The target is the addiction module toxin RelE from the Patescibacteria group: MQYVFKGNSVKEFSKLHKKAQSQIKQKLDFYMSAQSPLDFAEHLTDFELGEYRFRIGDYRVAFDVENNTVKILKVGHRKDVYK

The starting nanobody, numbered sequentially, is: QVQLVETGGGLVQTGGSLRLSCKASGRTSSISATGWFRQAPGKERDFVAKITWGLGFITYADSVKGRFTISRDNASNMVYLLMNNLKPEDTAVYYCAASTEYYLSSTSPEAFAYWGQGTQVTVSS

The predicted pose of the binder on its target:
């Protein structure tokens, strides 16, 4: 399974400190290598943020799944993502 | 429209070095990553290395780690592949490729929208 950053999530990810970017990348790569990557995700009830979310430390990655690809819609610190 | 042109291929002895160059032109502001792939006769196109523009994340195929180095010159839109300690198994046509989608870690050819015409690298024993 692959992942790609879409829309404003590109800028959101770019603004994170390098350590956070590396941590998120490392976890995403790990999840995508798993037999069922969505087992690590929560199903969201608020469709404005996406269908699913990964929790990676204090960071949240909201996404949809389309064509067997994780399409990241929002990324940031847990205090910022849901505002 | 993005155009990619590879240079620097050629014939080299086992243990030798080459540096490949990829010049991007056109709508280069849309490029998110540049990579190198290679294709030996009768084989599929294999990932070699990529670098994300801006963030600078680098990915290497296991077969080239420690021997090849990818780098980017932001000012000139040049991407380089320095190939050291070359082996006969490295013989292939090397392609430069560019992605316009923001894939951090994908090594799949389908993640790359634009392709150069390729440059031949031949490593003799």
């Amino acid at each position: 399974m692959q992942y790609v950053f879409k829309g404003n999530s590109v800028k959101e990810f770019s603004k994170l400190h390098k350590k956070a970017q590396s941590q998120i990348k490392q976890k995403l790569d790990f999840y995508m290598s798993a037999q069922s990557p969505l087992d690590f995700a929560e199903h969201l009830t608020d469709f404005e943020l996406g269908e699913y979310r990964f929790r990676i430390g204090d960071y949240r990655v909201a996404f949809d799944v389309e064509n067997n690809t994780v399409k990241i819609l929002k990324v940031g610190h847990r205090k910022d993502v849901y505002k | 429209q993005v155009q990619l042109v590879e240079t620097g291929g050629g014939l080299v002895q086992t243990g030798g070095s080459l540096r490949l160059s990829c010049k991007a032109s056109g709508r280069t502001s849309s490029i998110s990553a540049t990579g190198w792939f290679r294709q030996a006769p009768g084989k599929e196109r294999d990932f070699v290395a990529k670098i994300t523009w801006g963030l600078g994340f680098i990915t290497y195929a296991d077969s080239v780690k420690g021997r090849f180095t990818i780098s980017r010159d932001n000012a000139s839109n040049m991407v380089y592949l320095l190939m050291n300690n070359l082996k006969p198994e490295d013989t292939a046509v090397y392609y430069c490729a560019a992605s316009t989608e923001y894939y951090l870690s994908s090594t799949s050819p389908e993640a790359f929208a634009y392709w150069g015409q390729g440059t031949q690298v031949t490593v003799s024993s």

All structures and binding outcomes here are computed predictions, not measurements.

Trial 1 makes the binder substitutions G54E+Y102F, and predicted affinity probably rises above that of the starting design. In CDR3, F102 keeps the tyrosine's backbone hydrogen bond to target F5 and its packing against F5 and V10, and now reaches target F13, which binder F57 releases. Dropping the hydroxyl plausibly suits this hydrophobic patch, although E54, which only grazes target S14, may share the credit. This variant becomes the working design.

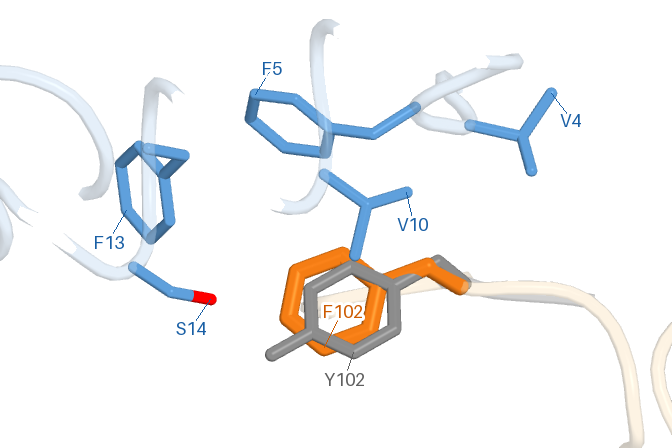
Y102F near target F5, V10 and F13, with the old side chain gray, the new one orange and target residues blue. Dashes in these pictures mark polar contacts in a single prediction; the description keeps to bonds found in a majority of the models.

In trial 2, F57W seems in the model to bind less strongly than the working design. The larger CDR2 ring still lies against the target's helical Q21 and K25 and adds S22, so the contacts do not explain the decline. F57 stays.

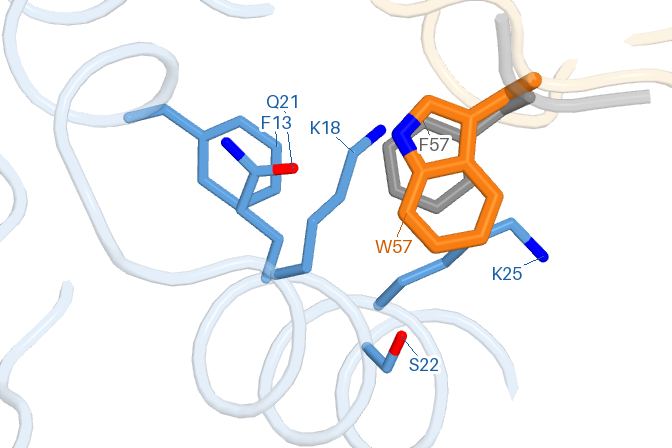
F57W beside target Q21, S22 and K25.

Trial 3, E101R, gives a predicted interface likely far worse than the working design's. E101 forms a salt bridge with target K6, whereas the variant has no reliable placement. Arginine presumably turns that attraction into repulsion.

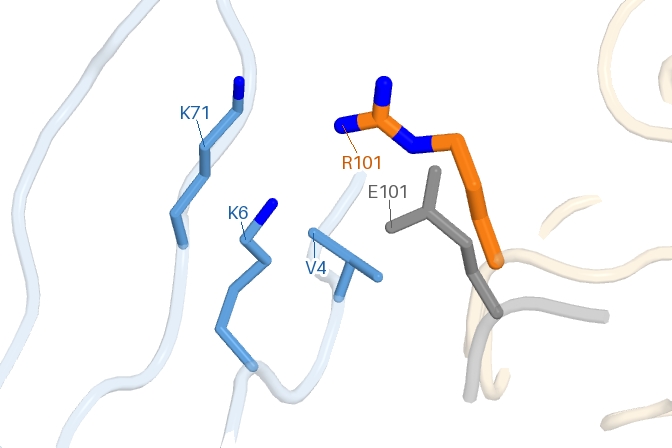
E101R near target V4, K6 and K71.

With S105V in trial 4, predicted affinity probably sinks far below the working design's. S105 rests against target Y3 and hydrogen-bonds to Y3 and D29; with valine, the binding arrangement becomes uncertain. Valine is branched and lacks a hydroxyl, suggesting that this site needs a small hydrogen-bonding side chain.

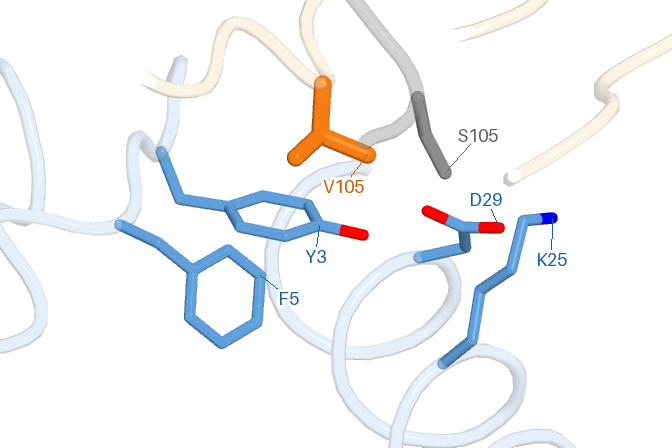
S105V beside target Y3 and D29.

Trial 5, F57G+F102P+L104R, appears in the model to bind far less strongly than the working design, and no dependable pose emerges. Glycine removes the ring lying on target Q21 and K25, while proline lacks the backbone NH and may disturb pairing with target F5. Arginine puts a charge where L104 nestles among target Y3, F5, F13 and K25. Any of these could be responsible.

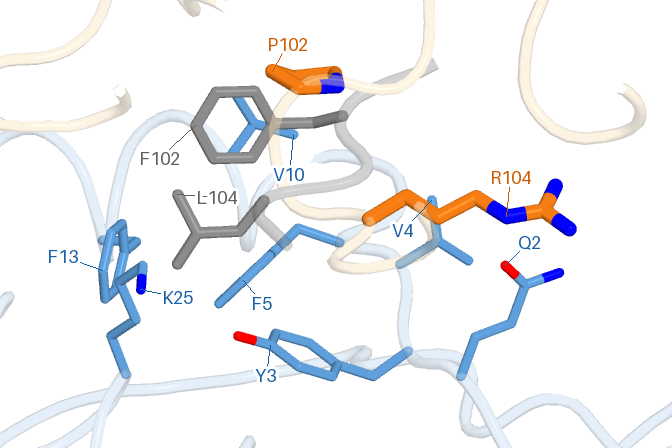
F102P+L104R laid onto the earlier design's pose, near target Y3, F5, F13 and K25.

For trial 6, L55Y+Y103R+S105M, the computed interface is likely much poorer than the working design's. L55 ordinarily touches target F13, S14 and Q21 and bonds through its backbone to K18, while binder Y103 covers target V4. The variant cannot be placed with confidence. Losing the S105 hydroxyl might suffice to explain this, but the substitutions are not separated.

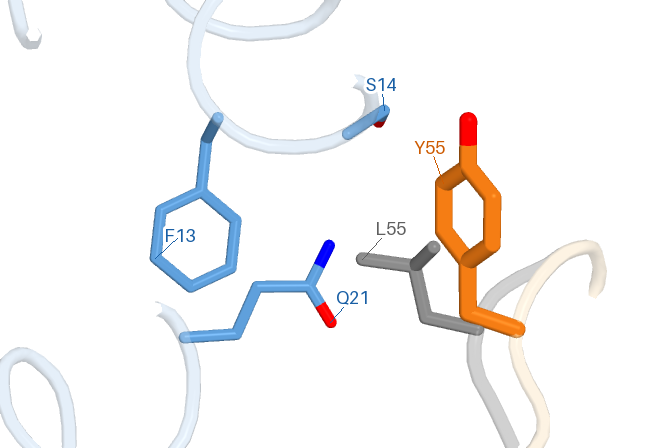
L55Y laid onto the earlier design's pose, near target F13, S14 and Q21.

Trial 7 brings L55H+F102V+S106L, and expected affinity probably falls far below the working design's. Its binding geometry is unresolved. Valine may be too short to span target F5, V10 and F13, leucine lacks serine's hydroxyl for bonding to target Q2, and histidine adds polarity beside target F13.

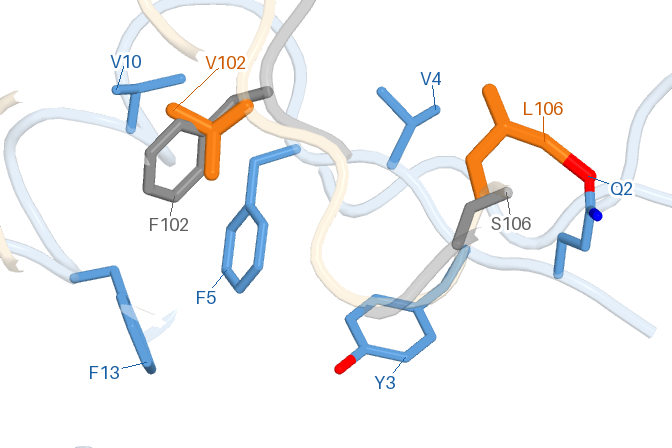
F102V+S106L near target Q2, F5, V10 and F13.

In trial 8, L55T+F57W+Y103W seems by prediction to bind more strongly than the working design. T55 keeps the contacts with target F13, S14 and K18 but gives up Q21. Binder W57 now hydrogen-bonds to that glutamine and lies along target K18, Q21, S22 and K25. W103 extends from target V4 to Y3 and T69, and binder E54 settles against target S14.

Because F57W alone is unfavorable, context seems to matter: the smaller T55 may make room for tryptophan, or gains from W103 may outweigh its cost. All three substitutions are carried forward.

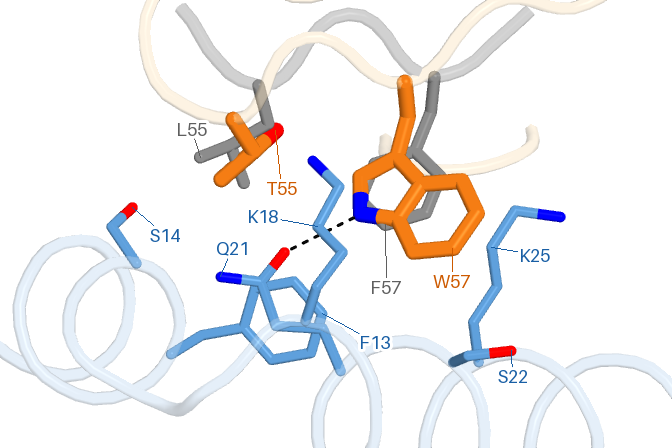
F57W+L55T near target F13, S14, K18, Q21, S22 and K25.

Trial 9, G56E+S105I, has a modelled interface likely far worse than the new working design's. Binder G56 only brushes target K18, and the variant finds no trustworthy pose. Isoleucine, like valine, cannot replace serine's bonds to target Y3 and D29, though losing glycine's flexibility may also hurt.

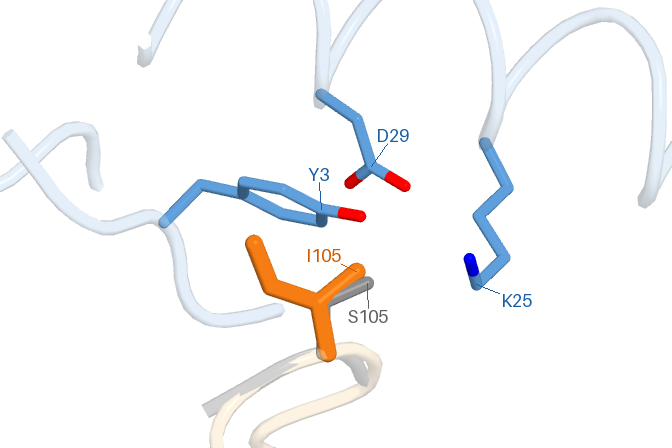
S105I beside target Y3, K25 and D29.

With T55V in trial 10, predicted affinity probably drops below the working design's. The similarly shaped valine retains packing against target F13 and S14 and the backbone bond to K18. Nearby, binder E54 gains a hydrogen bond to target S14, while W57 loses contact with target K18. Threonine may therefore help position the neighboring tryptophan, and it stays.

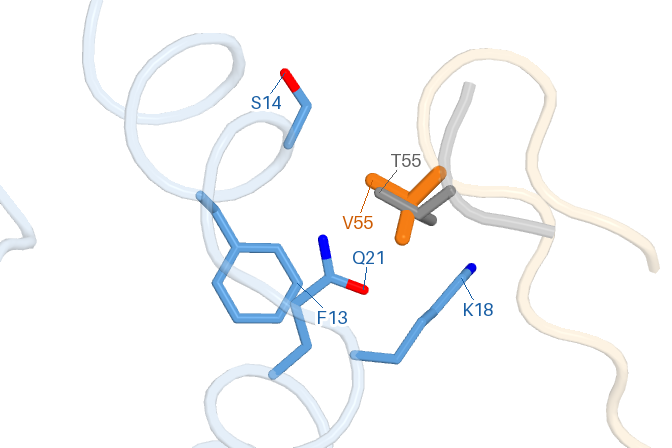
T55V near target F13, S14, K18 and Q21.

Trial 11, S32A, seems in the model to bind about as strongly as the working design. Neither residue at this CDR1 position makes lasting contact with the target, which fits the neutral result. S32 is retained.

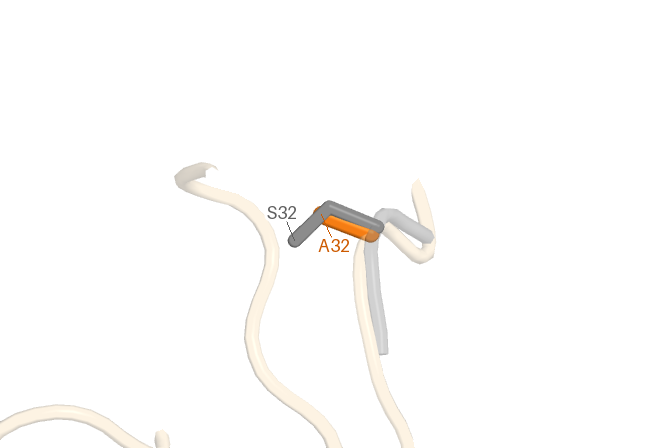
S32A, with no target residue close enough to draw.

For A111I in trial 12, the predicted interface is likely better than the working design's. Neither alanine nor isoleucine at this CDR3 position consistently touches the target, so contacts do not explain the gain. I111 joins the working design.

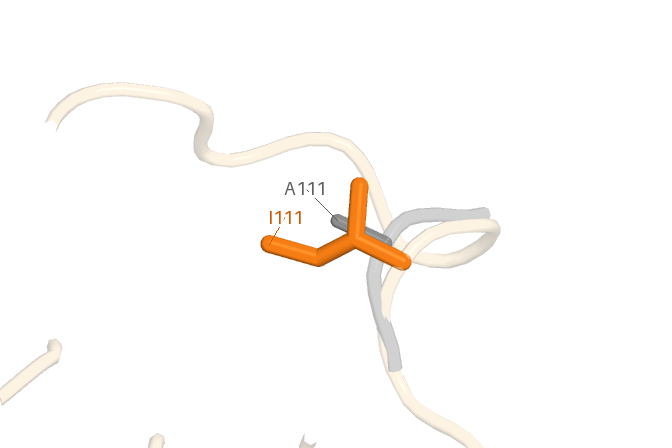
A111I, with no target residue near enough to show.

Trial 13 makes F102Y+L104Y+S105G, and computed affinity probably sinks far below the working design's. No convincing pose remains. Y102 is compatible with the starting interface, so suspicion falls more on the other substitutions. Y104 may crowd the leucine's site among target Y3, F5 and F13, and glycine has no hydroxyl to offer target Y3 and D29.

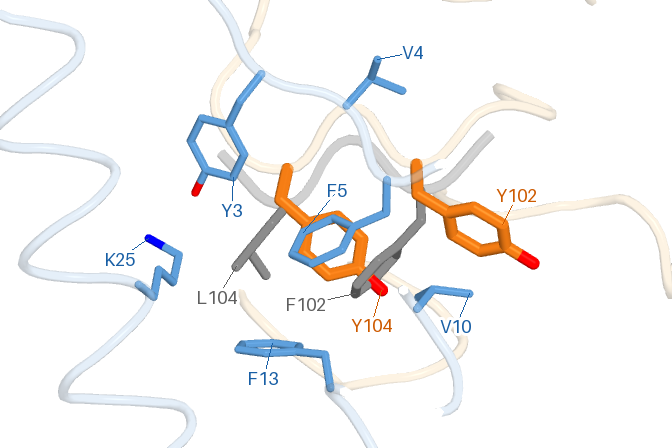
L104Y+F102Y among target Y3, F5, V10, F13 and K25.

In trial 14, E101K+F102Q appears by prediction to bind much more weakly than the working design. Its placement is uncertain, but both changes look unfavorable. Lysine puts a like charge where glutamate pairs with target K6, and polar glutamine replaces the ring covering target F5, V10 and F13.

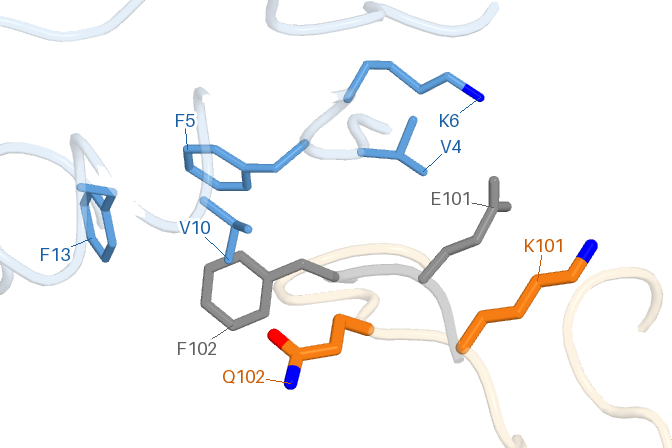
F102Q+E101K near target F5, K6, V10 and F13.

Trial 15, T55S+E101N, yields a modelled interface likely worse than the working design's. S55 keeps the backbone bond to target K18 but no longer packs against F13 and S14, presumably for want of threonine's methyl group. N101 holds target K6 by a hydrogen bond instead of a salt bridge. Either loss could account for the decline.

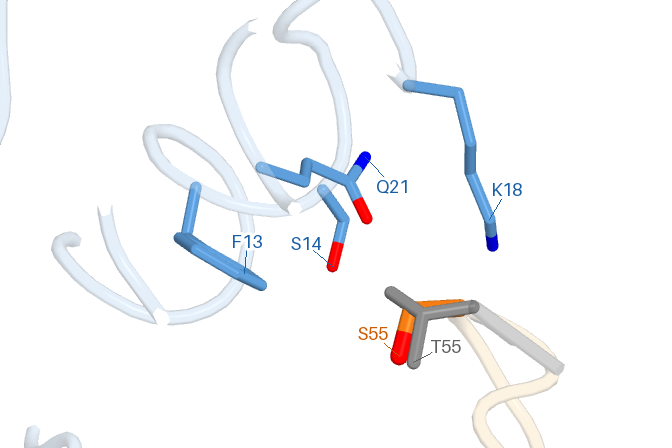
T55S near target F13, S14 and K18.

With W57R+E101Y in trial 16, expected affinity probably falls far below the working design's, and the complex is poorly defined. Arginine replaces a broad ring with a positive charge near target K18 and K25, which may repel it. Tyrosine meanwhile removes the charged partner of target K6.

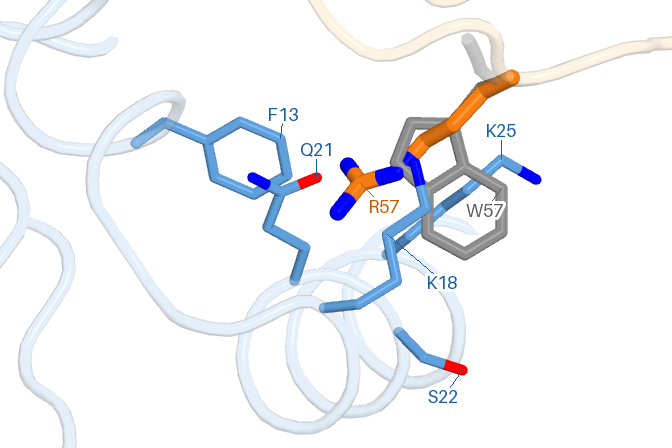
W57R laid onto the earlier design's pose, near target K18, Q21, S22 and K25.

Trial 17, W103Y+S105G+S106K, seems in the model to bind far less strongly than the working design. W103 spans target Q2, Y3, V4 and T69, whereas tyrosine reaches only V4. G105 merely skims target Y3, losing the bonds to Y3 and D29. K106 still hydrogen-bonds to target Q2 and also leans against it, so the first two substitutions are the likelier causes.

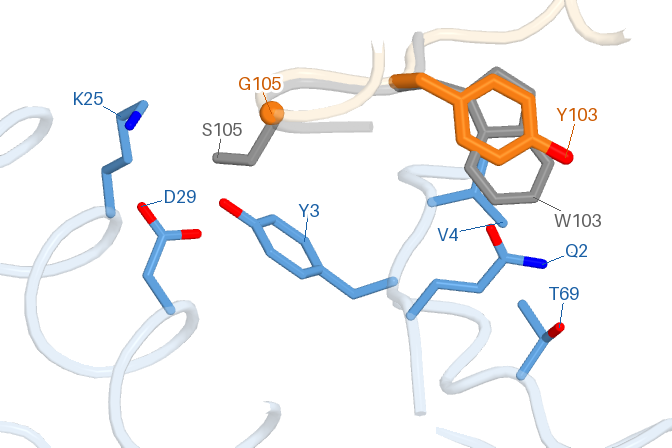
W103Y+S105G near target Q2, Y3, V4, D29 and T69.

For trial 18, E54S+E101F, the computed interface is likely far worse than the working design's, and the binder has no settled position. E54 makes only glancing contact with target S14, so the more plausible cause is that phenylalanine cannot form the salt bridge to target K6.

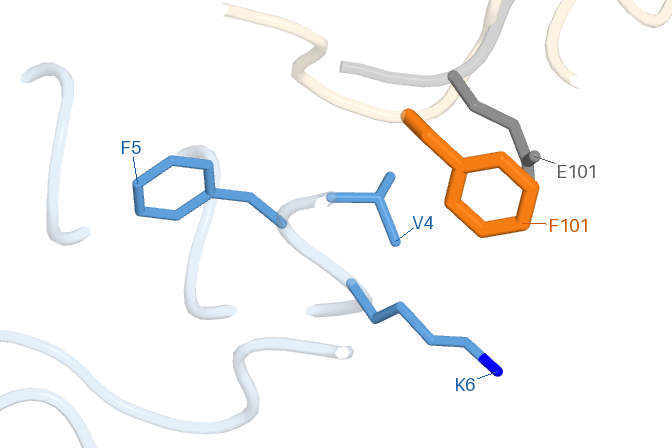
E101F beside target V4, F5 and K6.

The best design overall comes from trial 12. It carries G54E+L55T+F57W+Y102F+Y103W+A111I and is predicted to bind far better than the start, with a confidently modelled interface.

Its sequence is: QVQLVETGGGLVQTGGSLRLSCKASGRTSSISATGWFRQAPGKERDFVAKITWETGWITYADSVKGRFTISRDNASNMVYLLMNNLKPEDTAVYYCAASTEFWLSSTSPEIFAYWGQGTQVTVSS

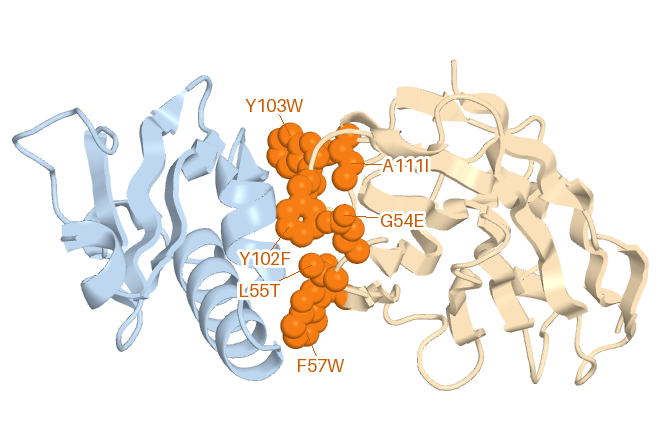
The final complex, with the target pale blue, the binder pale orange and side chains that differ from the start as orange spheres.

The predictions favor a binder whose CDR3 follows the target strand from Y3 to K6. Binder position 101 prefers a negative charge for target K6, and 102 a nonpolar aromatic ring against target F5, V10 and F13, with its backbone bonded to F5. Position 105 prefers serine, small and able to bond to target Y3 and D29. The favored design also has broad W103 over target V4 and T69, aliphatic L104 among the target's aromatic rings, and polar S106 at target Q2, though these positions are tested only in combinations. In CDR2, the predictions favor compact T55 together with W57 against the target's helical surface. Away from the contacts they favor I111, for reasons that remain unclear.

They argue against reversing or removing the charge at binder position 101 and against losing the hydroxyl at 105. Less certainly, because the evidence comes from combined substitutions, they disfavor giving up the rings at 57, 102 and 103 or putting a charged or bulkier side chain at 104.